Reading substitutions in a minibinder for ribonuclease VapC

The target is ribonuclease VapC from Streptosporangiales: MYLLDKSALARIRVSDVIARALQPLFAARAVATCSVVDLEVLYSARDYAHYQRILHAQRQCVLLPLDEEVQARAMAVQRQLVEISQHRGIGPNELLIAACAEVHGATILHYGHAFDIISEVTGQPSLWVVPPGSVP

The starting minibinder is: SMTELQKEQKKKLYKKHNKAVANGDSDPYHIALIAAAVAVEKGNADLLEKFINEEYPDDPKFKELLEEVKKVVEELKQ

Folding the sequences together gives this model.
Amino acid sequence: MYLLDKSALARIRVSDVIARALQPLFAARAVATCSVVDLEVLYSARDYAHYQRILHAQRQCVLLPLDEEVQARAMAVQRQLVEISQHRGIGPNELLIAACAEVHGATILHYGHAFDIISEVTGQPSLWVVPPGSVP
Amino acid sequence: SMTELQKEQKKKLYKKHNKAVANGDSDPYHIALIAAAVAVEKGNADLLEKFINEEYPDDPKFKELLEEVKKVVEELKQ
């Protein structure tokens, strides 16, 4: 399972080559969402018709719940980051997304340095969808 | 749940992808390594084969990746 962060979804949309290379993940139903990612993506809806199309696509993905274990793990990871002074610039959304992926055994696909920092603490698999700086 | 063979092969594919990312390599081959990891996890290479045959039919590095994944998928059936 691959949990796509909003930053990865934005980059998939701007590169047809990358979007096509990742299509087997969607066809195999290997793509997950969680409510944080869903809310972030739906925030960008232009109108209600666009909102409904995005929501329909999200319903085709595997939903990973933000349960009590995920919430506790996000808090524990933030504490570990504070202990090594790496917590600044790591927002609550990244912490919850990373904890959701870790607890439910998903790999994060992203385009954000925060996930590299988090994975140094947790050891969880996370992947840049494209190299940093290769796209805007 | 995944077998130990599946876990090991996924780590190998992720390591290749991470090396390409560290080198700034945006070659579609290194992105296709993620799709290969999905094929290993699902124990099925059919979607990866369709993609490679449609988009990169004459590229030997994509053919080699497909054959490596097919070997792993076949081994999982034993």
């Amino acid at each position: 399972m691959y949990l796509l962060d909003k930053s990865a979804l934005a980059r998939i949309r701007v590169s047809d080559v990358i979007a096509r290379a990742l299509q087997p993940l969607f066809a195999a139903r290997a793509v997950a969402t969680c409510s944080v990612v869903d809310l972030e993506v739906l925030y960008s809806a232009r109108d209600y018709a666009h909102y409904q199309r995005i929501l329909h696509a999200q319903r085709q993905c595997v939903l990973l719940p933000l349960d009590e274990e995920v919430q506790a793990r996000a808090m524990a990871v933030q504490r570990q980051l504070v202990e090594i002074s790496q917590h600044r610039g790591i927002g609550p959304n990244e912490l919850l997304i990373a904890a959701c992926a870790e607890v439910h055994g998903a790999t994060i696909l992203h385009y954000g340095h925060a996930f590299d920092i988090i994975s140094e603490v947790t050891g969880q698999p996370s992947l840049w969808v494209v190299p940093p700086g290769s796209v805007p | 749940s995944m077998t130990e063979l599946q876990k090991e092969q996924k780590k190998k594919l992720y390591k290749k992808h991470n090396k390409a990312v560290a080198n700034g390599d945006s070659d579609p081959y290194h992105i296709a390594l993620i799709a290969a990891a999905v094929a290993v996890e699902k124990g099925n290479a059919d979607l990866l084969e369709k993609f490679i045959n449609e988009e990169y039919p004459d590229d030997p590095k994509f053919k080699e990746l497909l054959e490596e994944v097919k070997k792993v998928v076949e081994e999982l059936k034993q």

Every structure and binding effect here is computed, and none is measured.

The first mutant combines p.Lys10Glu and p.Ala37Leu in the binder's first and second helices. Lys10 has no steady target contact, and Ala37 grazes target Tyr2. Which binds more tightly, the mutant or its parent sequence?

Prediction: The parent does. The mutant has no reliable placement on the target, and the sparse original contacts do not explain why.

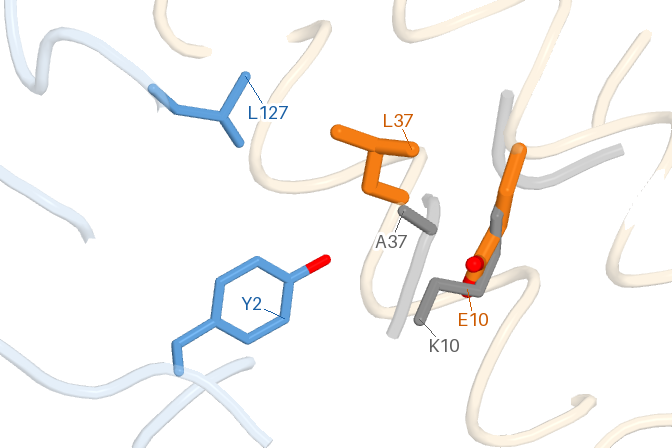
Binder p.Ala37Leu and p.Lys10Glu with target Tyr2 and Leu127, showing old side chains in gray, new ones in orange and target residues in blue. Here and below, any dashes link polar atoms that lie close in one sampled model; some don't hold up in repeat predictions, and the text doesn't count them.

Binder Ile34, in helix 2, rests against target Tyr2, Leu25 and Leu127, while Phe51, in helix 3, covers target Arg20, Ala21 and Pro24. Does p.Ile34Tyr with p.Phe51Tyr hurt or help binding?

Prediction: It hurts, leaving the binding mode uncertain. Both substitutions bring a hydroxyl to largely nonpolar contacts, and either could be responsible.

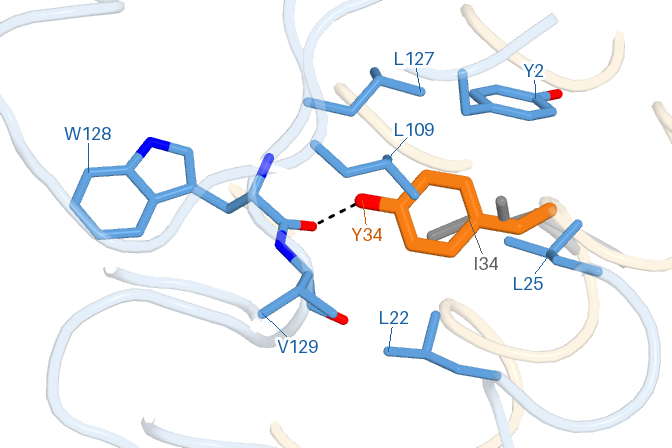
p.Ile34Tyr among target Tyr2, Leu25, Leu109 and Leu127.

Binder Val38 meets target Tyr2, Leu25 and Ala30, and Lys42, further along helix 2, leans on target Ala28. How is binding affected by p.Val38Ile with p.Lys42Phe?

Prediction: Negatively. No convincing complex emerges, perhaps because one or both bulkier side chains crowd this surface.

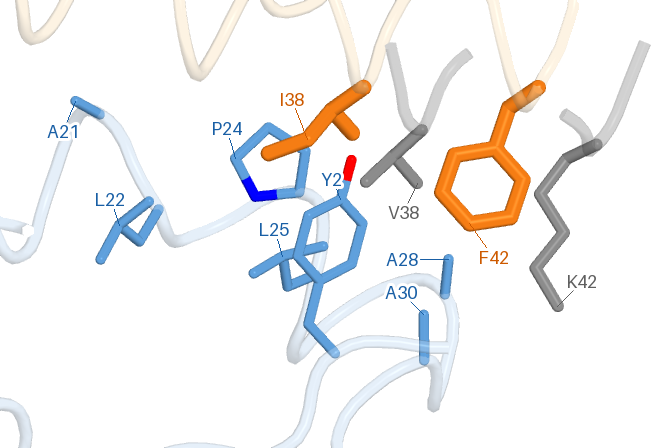
p.Val38Ile and p.Lys42Phe near target Tyr2, Leu25, Ala28 and Ala30.

Binder Asn18, in helix 1, just brushes target Ser126 and Leu127. Is p.Asn18Ser a gain, a loss or a wash?

Prediction: A loss, with no dependable pose. Such faint contacts offer little explanation. The starting design remains the parent sequence.

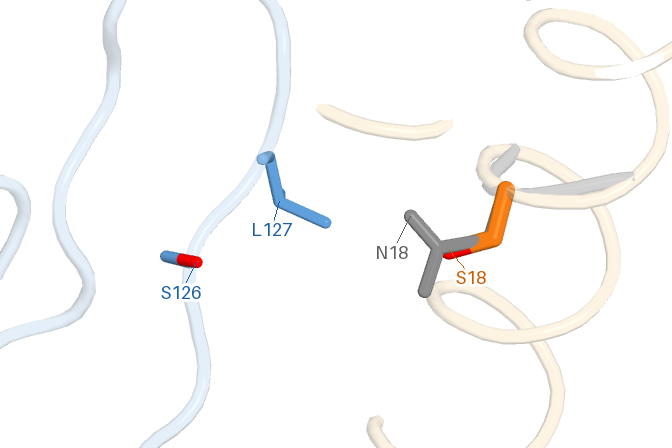
p.Asn18Ser, overlaid on the parent pose, near target Ser126 and Leu127.

Binder His30, in helix 2, makes no lasting target contact, and Leu47, in helix 3, touches target Ala27 and Ala28. Would you label p.His30Leu with p.Leu47Ala a gain, a loss or neutral?

Prediction: A large gain, and this mutant becomes the parent sequence. Leu30 lies against target Val130 and Pro131, and Ala47 against target Pro24. Binder Asp27 and Ile34 also reach target Val130 and Leu109, respectively, while binder Val21 leaves target Trp128. Leucine plausibly suits the nonpolar loop, and alanine may let helix 3 settle closer, but their contributions cannot be separated.

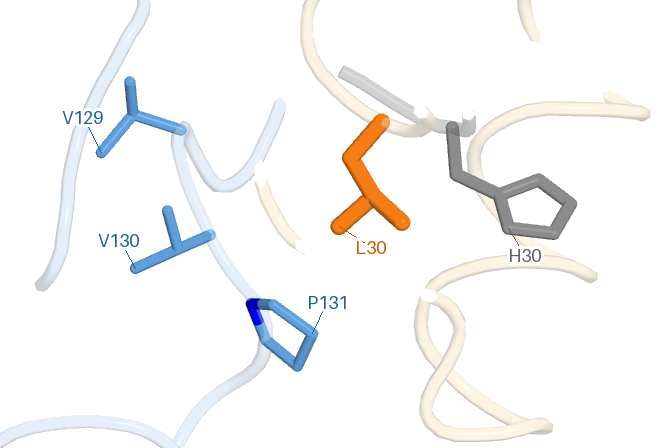
p.His30Leu beside target Val129, Val130 and Pro131.

The next mutant pairs p.Asp27Asn with p.Ile34Met in helix 2. Binder Asp27 touches target Ile18 and Val130, and Ile34 sits among target Tyr2, Leu25, Leu109 and Leu127. Is the mutant or the parent the tighter binder?

Prediction: The parent, by a wide margin. Asn27 keeps only the Val130 contact. Met34 trades target Leu127 for Val129 and adds a backbone hydrogen bond with target Tyr2, while binder Tyr14 loses its bond to that residue. Flexible methionine may fit less well than branched isoleucine, though this pair alone cannot show that.

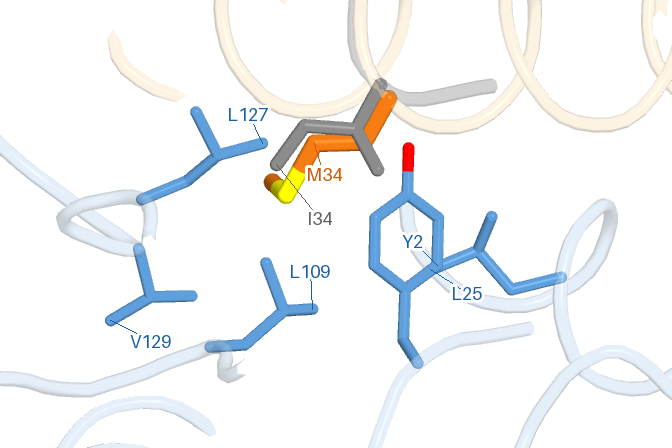
p.Ile34Met among target Tyr2, Leu25, Leu109, Leu127 and Val129.

Binder His17, in helix 1, touches target Leu127 and hydrogen-bonds to the backbone of target Trp128. Binder Asn44, in a loop, has no regular partner on the target. Does p.His17Arg with p.Asn44Asp hurt or help?

Prediction: It helps, and both substitutions are carried forward. Arg17 bonds to the backbone of target Trp128 and Val129, while Asp44 still makes no steady contact. Binder Ile31 gains target Val130, although binder Tyr14 loses its packing against target Tyr2 and all contact with target Thr107. Arginine's reach and hydrogen-bond donors are the likelier cause, but Asp44 may contribute.

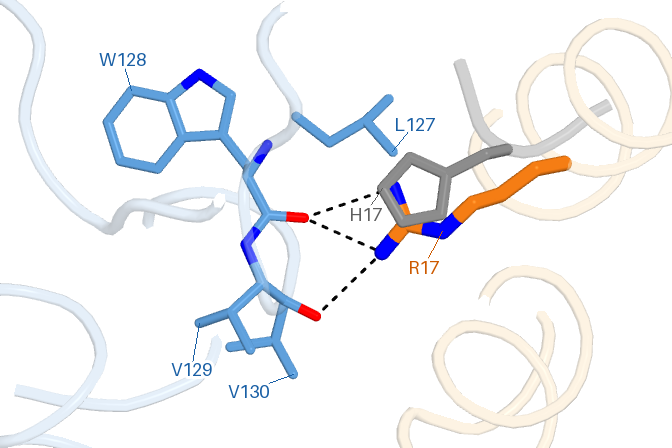
p.His17Arg alongside target Leu127, Trp128, Val129 and Val130.

In this parent, binder Asp27 rests on target Val130. What does p.Asp27Asn alone do to binding?

Prediction: It improves it, and the mutant becomes the parent sequence. Asn27 keeps Val130 and adds a hydrogen bond to target Ser134. A neutral amide probably sits more comfortably than a charge beside this nonpolar loop. That points toward Met34 as the problem in the earlier pair, although the parent has since changed.

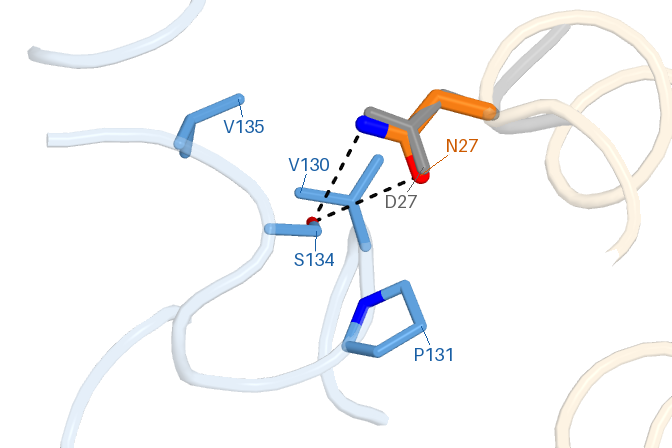
p.Asp27Asn near target Val130, Pro131, Ser134 and Val135.

Binder Val38 now contacts target Tyr2 and Ala30, and Ala47 contacts target Pro24. Is p.Val38Trp with p.Ala47Leu a gain, a loss or a wash?

Prediction: A large loss. Trp38 adds target Met1 and Leu25, Leu47 returns to target Ala27 and Ala28 in place of Pro24, and further contacts appear elsewhere. Touching more does not mean fitting better: the extra bulk at either position may disturb how the helices sit.

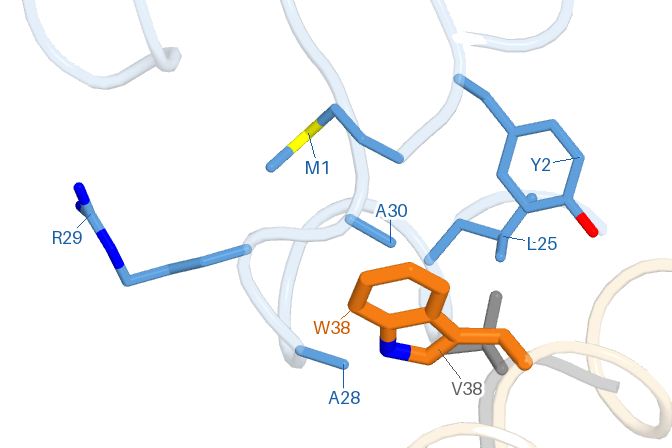
p.Val38Trp among target Met1, Tyr2, Leu25 and Ala30.

Binder Val21, in helix 1, lies against target Pro131. Should p.Val21Tyr be labelled a gain, a loss or neutral?

Prediction: Neutral, so valine stays. Tyr21 touches target Pro131 and Pro132, suggesting room for a ring here but little reward.

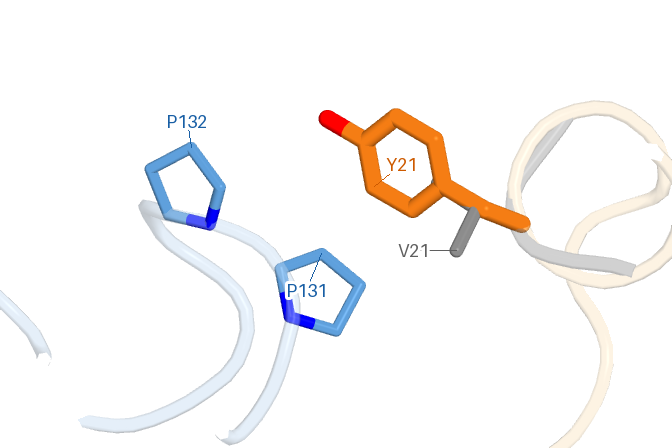
p.Val21Tyr beside target Pro131 and Pro132.

In helix 2, binder Ile31 nestles among target Ile18, Ala21, Leu22 and Val130, while Ala35 skims target Pro24 and Leu25. Which binds more tightly, the parent or a mutant with p.Ile31Glu and p.Ala35Gln?

Prediction: The parent, by far. The mutant cannot be placed with confidence. Burying glutamate among hydrocarbon side chains is probably costly, and glutamine may also be too large for its site.

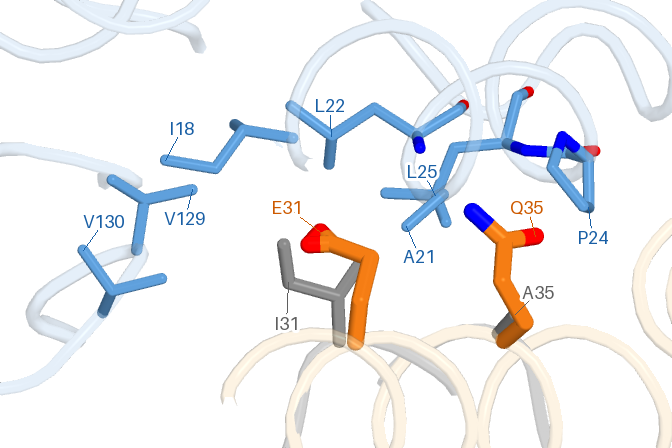
p.Ile31Glu and p.Ala35Gln, overlaid on the parent pose, near target Ile18, Leu22, Pro24 and Leu25.

Binder Tyr14, in helix 1, hydrogen-bonds to target Tyr2. Does p.Tyr14Arg hurt or help binding?

Prediction: Neither, and tyrosine is retained. Arg14 gives up the bond and only grazes target Leu127, so that bond appears dispensable.

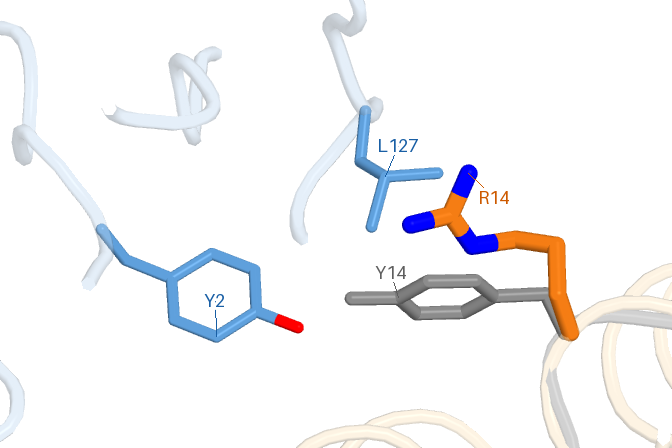
p.Tyr14Arg near target Tyr2 and Leu127.

Binder Phe51 still covers target Arg20, Ala21 and Pro24. How is binding affected by p.Phe51Tyr on its own?

Prediction: Very negatively, with no trustworthy pose. The only addition is a hydroxyl, which may lack room or a hydrogen-bond partner. It could also account for the earlier double-tyrosine result, leaving the effect of Tyr34 unknown.

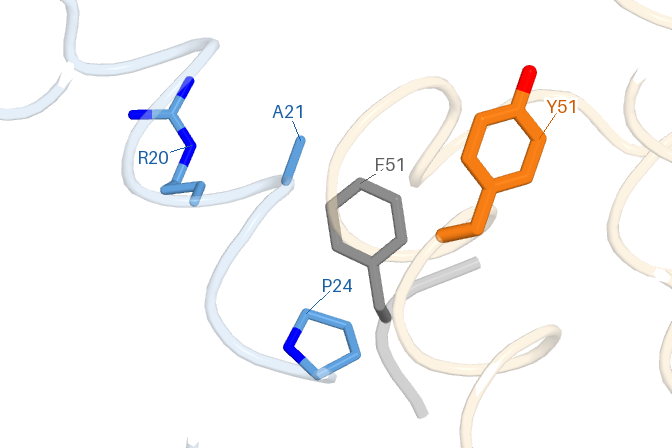
p.Phe51Tyr, overlaid on the parent pose, near target Arg20, Ala21 and Pro24.

Return to binder Ile31, surrounded by target Ile18, Ala21, Leu22 and Val130. Is p.Ile31Lys a gain, a loss or a wash?

Prediction: A large loss, and the binding mode becomes unclear. Together with the glutamate mutant, this suggests that the nonpolar patch rejects either charge.

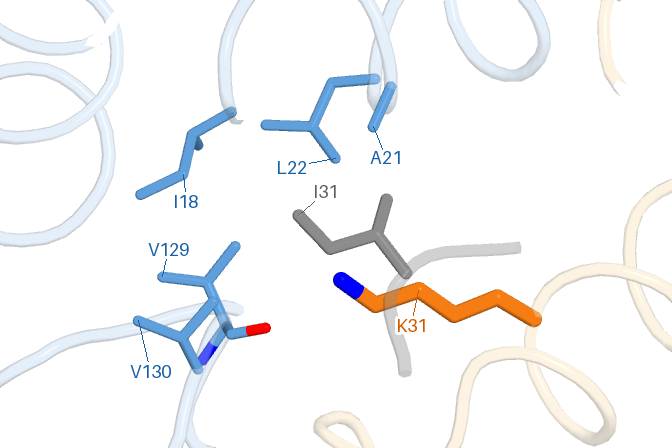
p.Ile31Lys, overlaid on the parent pose, near target Ile18, Ala21, Leu22 and Val130.

Binder Leu48, in helix 3, has only glancing contact with target Pro24. Which label fits p.Leu48Lys: gain, loss or neutral?

Prediction: Loss, and a large one, without a credible complex. The contact alone does not explain this, though leucine may help hold the binder's own helices together.

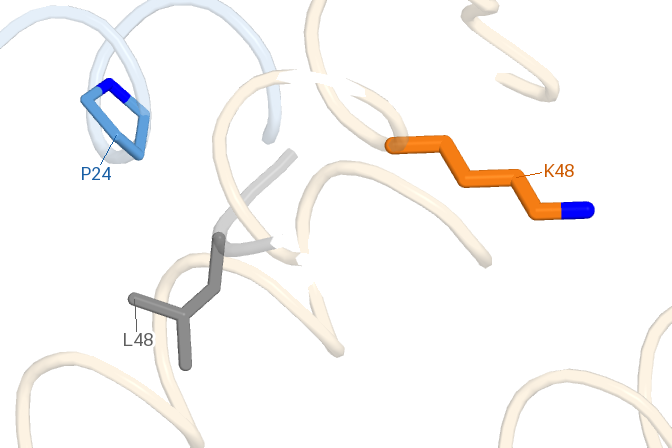
p.Leu48Lys, overlaid on the parent pose, near target Pro24.

Binder Ala35 lightly touches target Pro24 and Leu25, and Glu55, in helix 3, forms a salt bridge with target Arg20. Does the parent or a mutant with p.Ala35Glu and p.Glu55Arg bind more tightly?

Prediction: The parent, by a long way. The mutant finds no reliable position. Glu35 would press a charge against nonpolar residues, and Arg55 would face a like charge, so either could be the cause.

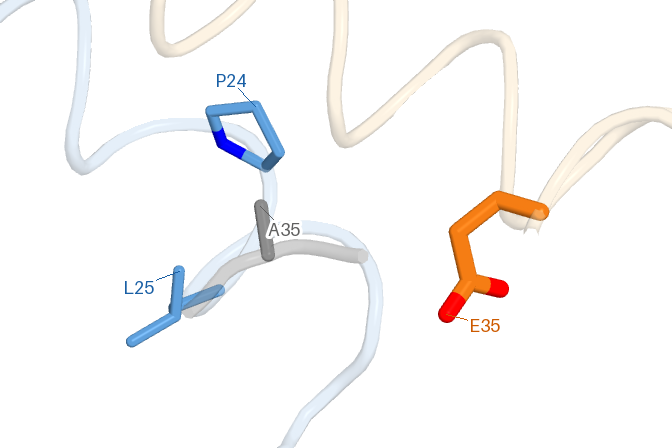
p.Ala35Glu, overlaid on the parent pose, near target Pro24 and Leu25.

Binder Pro28, early in helix 2, contacts target Val17, while Ala35 skims target Pro24 and Leu25. Does p.Pro28Phe with p.Ala35Ile hurt or help?

Prediction: It hurts badly. Phe28 keeps Val17, Ile35 presses on Pro24, and some contacts appear elsewhere. However, binder Ala47 loses target Pro24, and binder Phe51 loses target Arg20 and Pro24. Isoleucine may wedge helix 3 away, though removing proline could matter too.

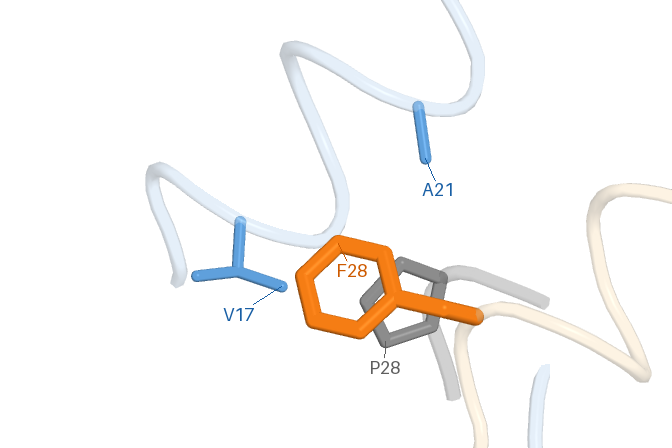
p.Pro28Phe beside target Val17 and Ala21.

Binder Glu41, late in helix 2, only brushes target Met1. How does binding respond to p.Glu41Ile?

Prediction: Very negatively, with no well-defined pose. The present contact hardly explains this, although glutamate bonds to the Met1 backbone in the starting design, which isoleucine's side chain cannot do.

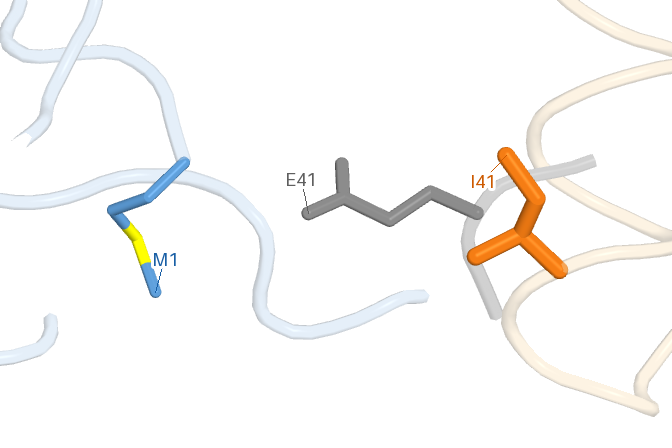
p.Glu41Ile, overlaid on the parent pose, near target Met1.

Binder Arg17 bonds to the backbone of target Trp128 and Val129, and Pro28 rests on target Val17. Is p.Arg17Lys with p.Pro28Lys a gain, a loss or a wash?

Prediction: A large loss, with the placement in doubt. Lys17 keeps the charge but lacks arginine's broad hydrogen-bonding group, and Lys28 puts a charge beside valine. Neither effect is isolated.

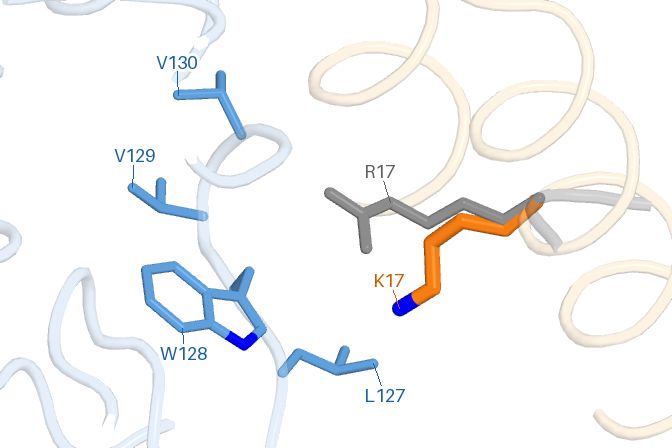
p.Arg17Lys, overlaid on the parent pose, near target Leu127, Trp128, Val129 and Val130.

The best design carries p.His17Arg, p.Asp27Asn, p.His30Leu, p.Asn44Asp and p.Leu47Ala. It has a confidently modelled interface and is predicted to bind far better than the start: SMTELQKEQKKKLYKKRNKAVANGDSNPYLIALIAAAVAVEKGDADALEKFINEEYPDDPKFKELLEEVKKVVEELKQ

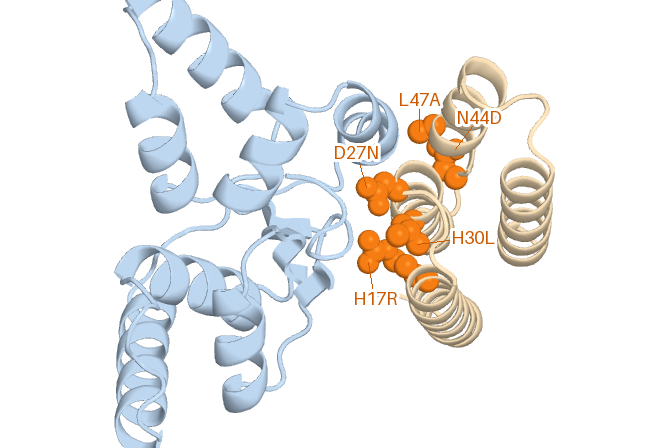
The final complex, with the target pale blue, the binder pale orange and side chains that differ from the start as orange spheres.

Against this target, the predictions favor a closely fitted nonpolar center. Binder Ile31, Ile34 and Val38 cover the surface running from target Ile18 and Leu22 to Leu25, Tyr2 and Leu127. Binder Phe51 and a small Ala47 meet target Pro24, Pro28 meets target Val17, and Leu30 meets target Pro131. Around that center, the favored polar residues are binder Arg17 for the backbone of target Trp128 and Val129, neutral Asn27 for target Ser134, and acidic Glu55 for target Arg20. Binder positions 14 and 21 tolerate the replacements tried.

The predictions argue against charge at binder position 31, a hydroxyl on Phe51, and casual replacement of lightly contacting Asn18, Glu41 or Leu48. They also discourage extra bulk at binder positions 35, 38 and 47, although that evidence, like the support for Arg17, Pro28, Leu30, Ile34 and Glu55, comes from paired substitutions.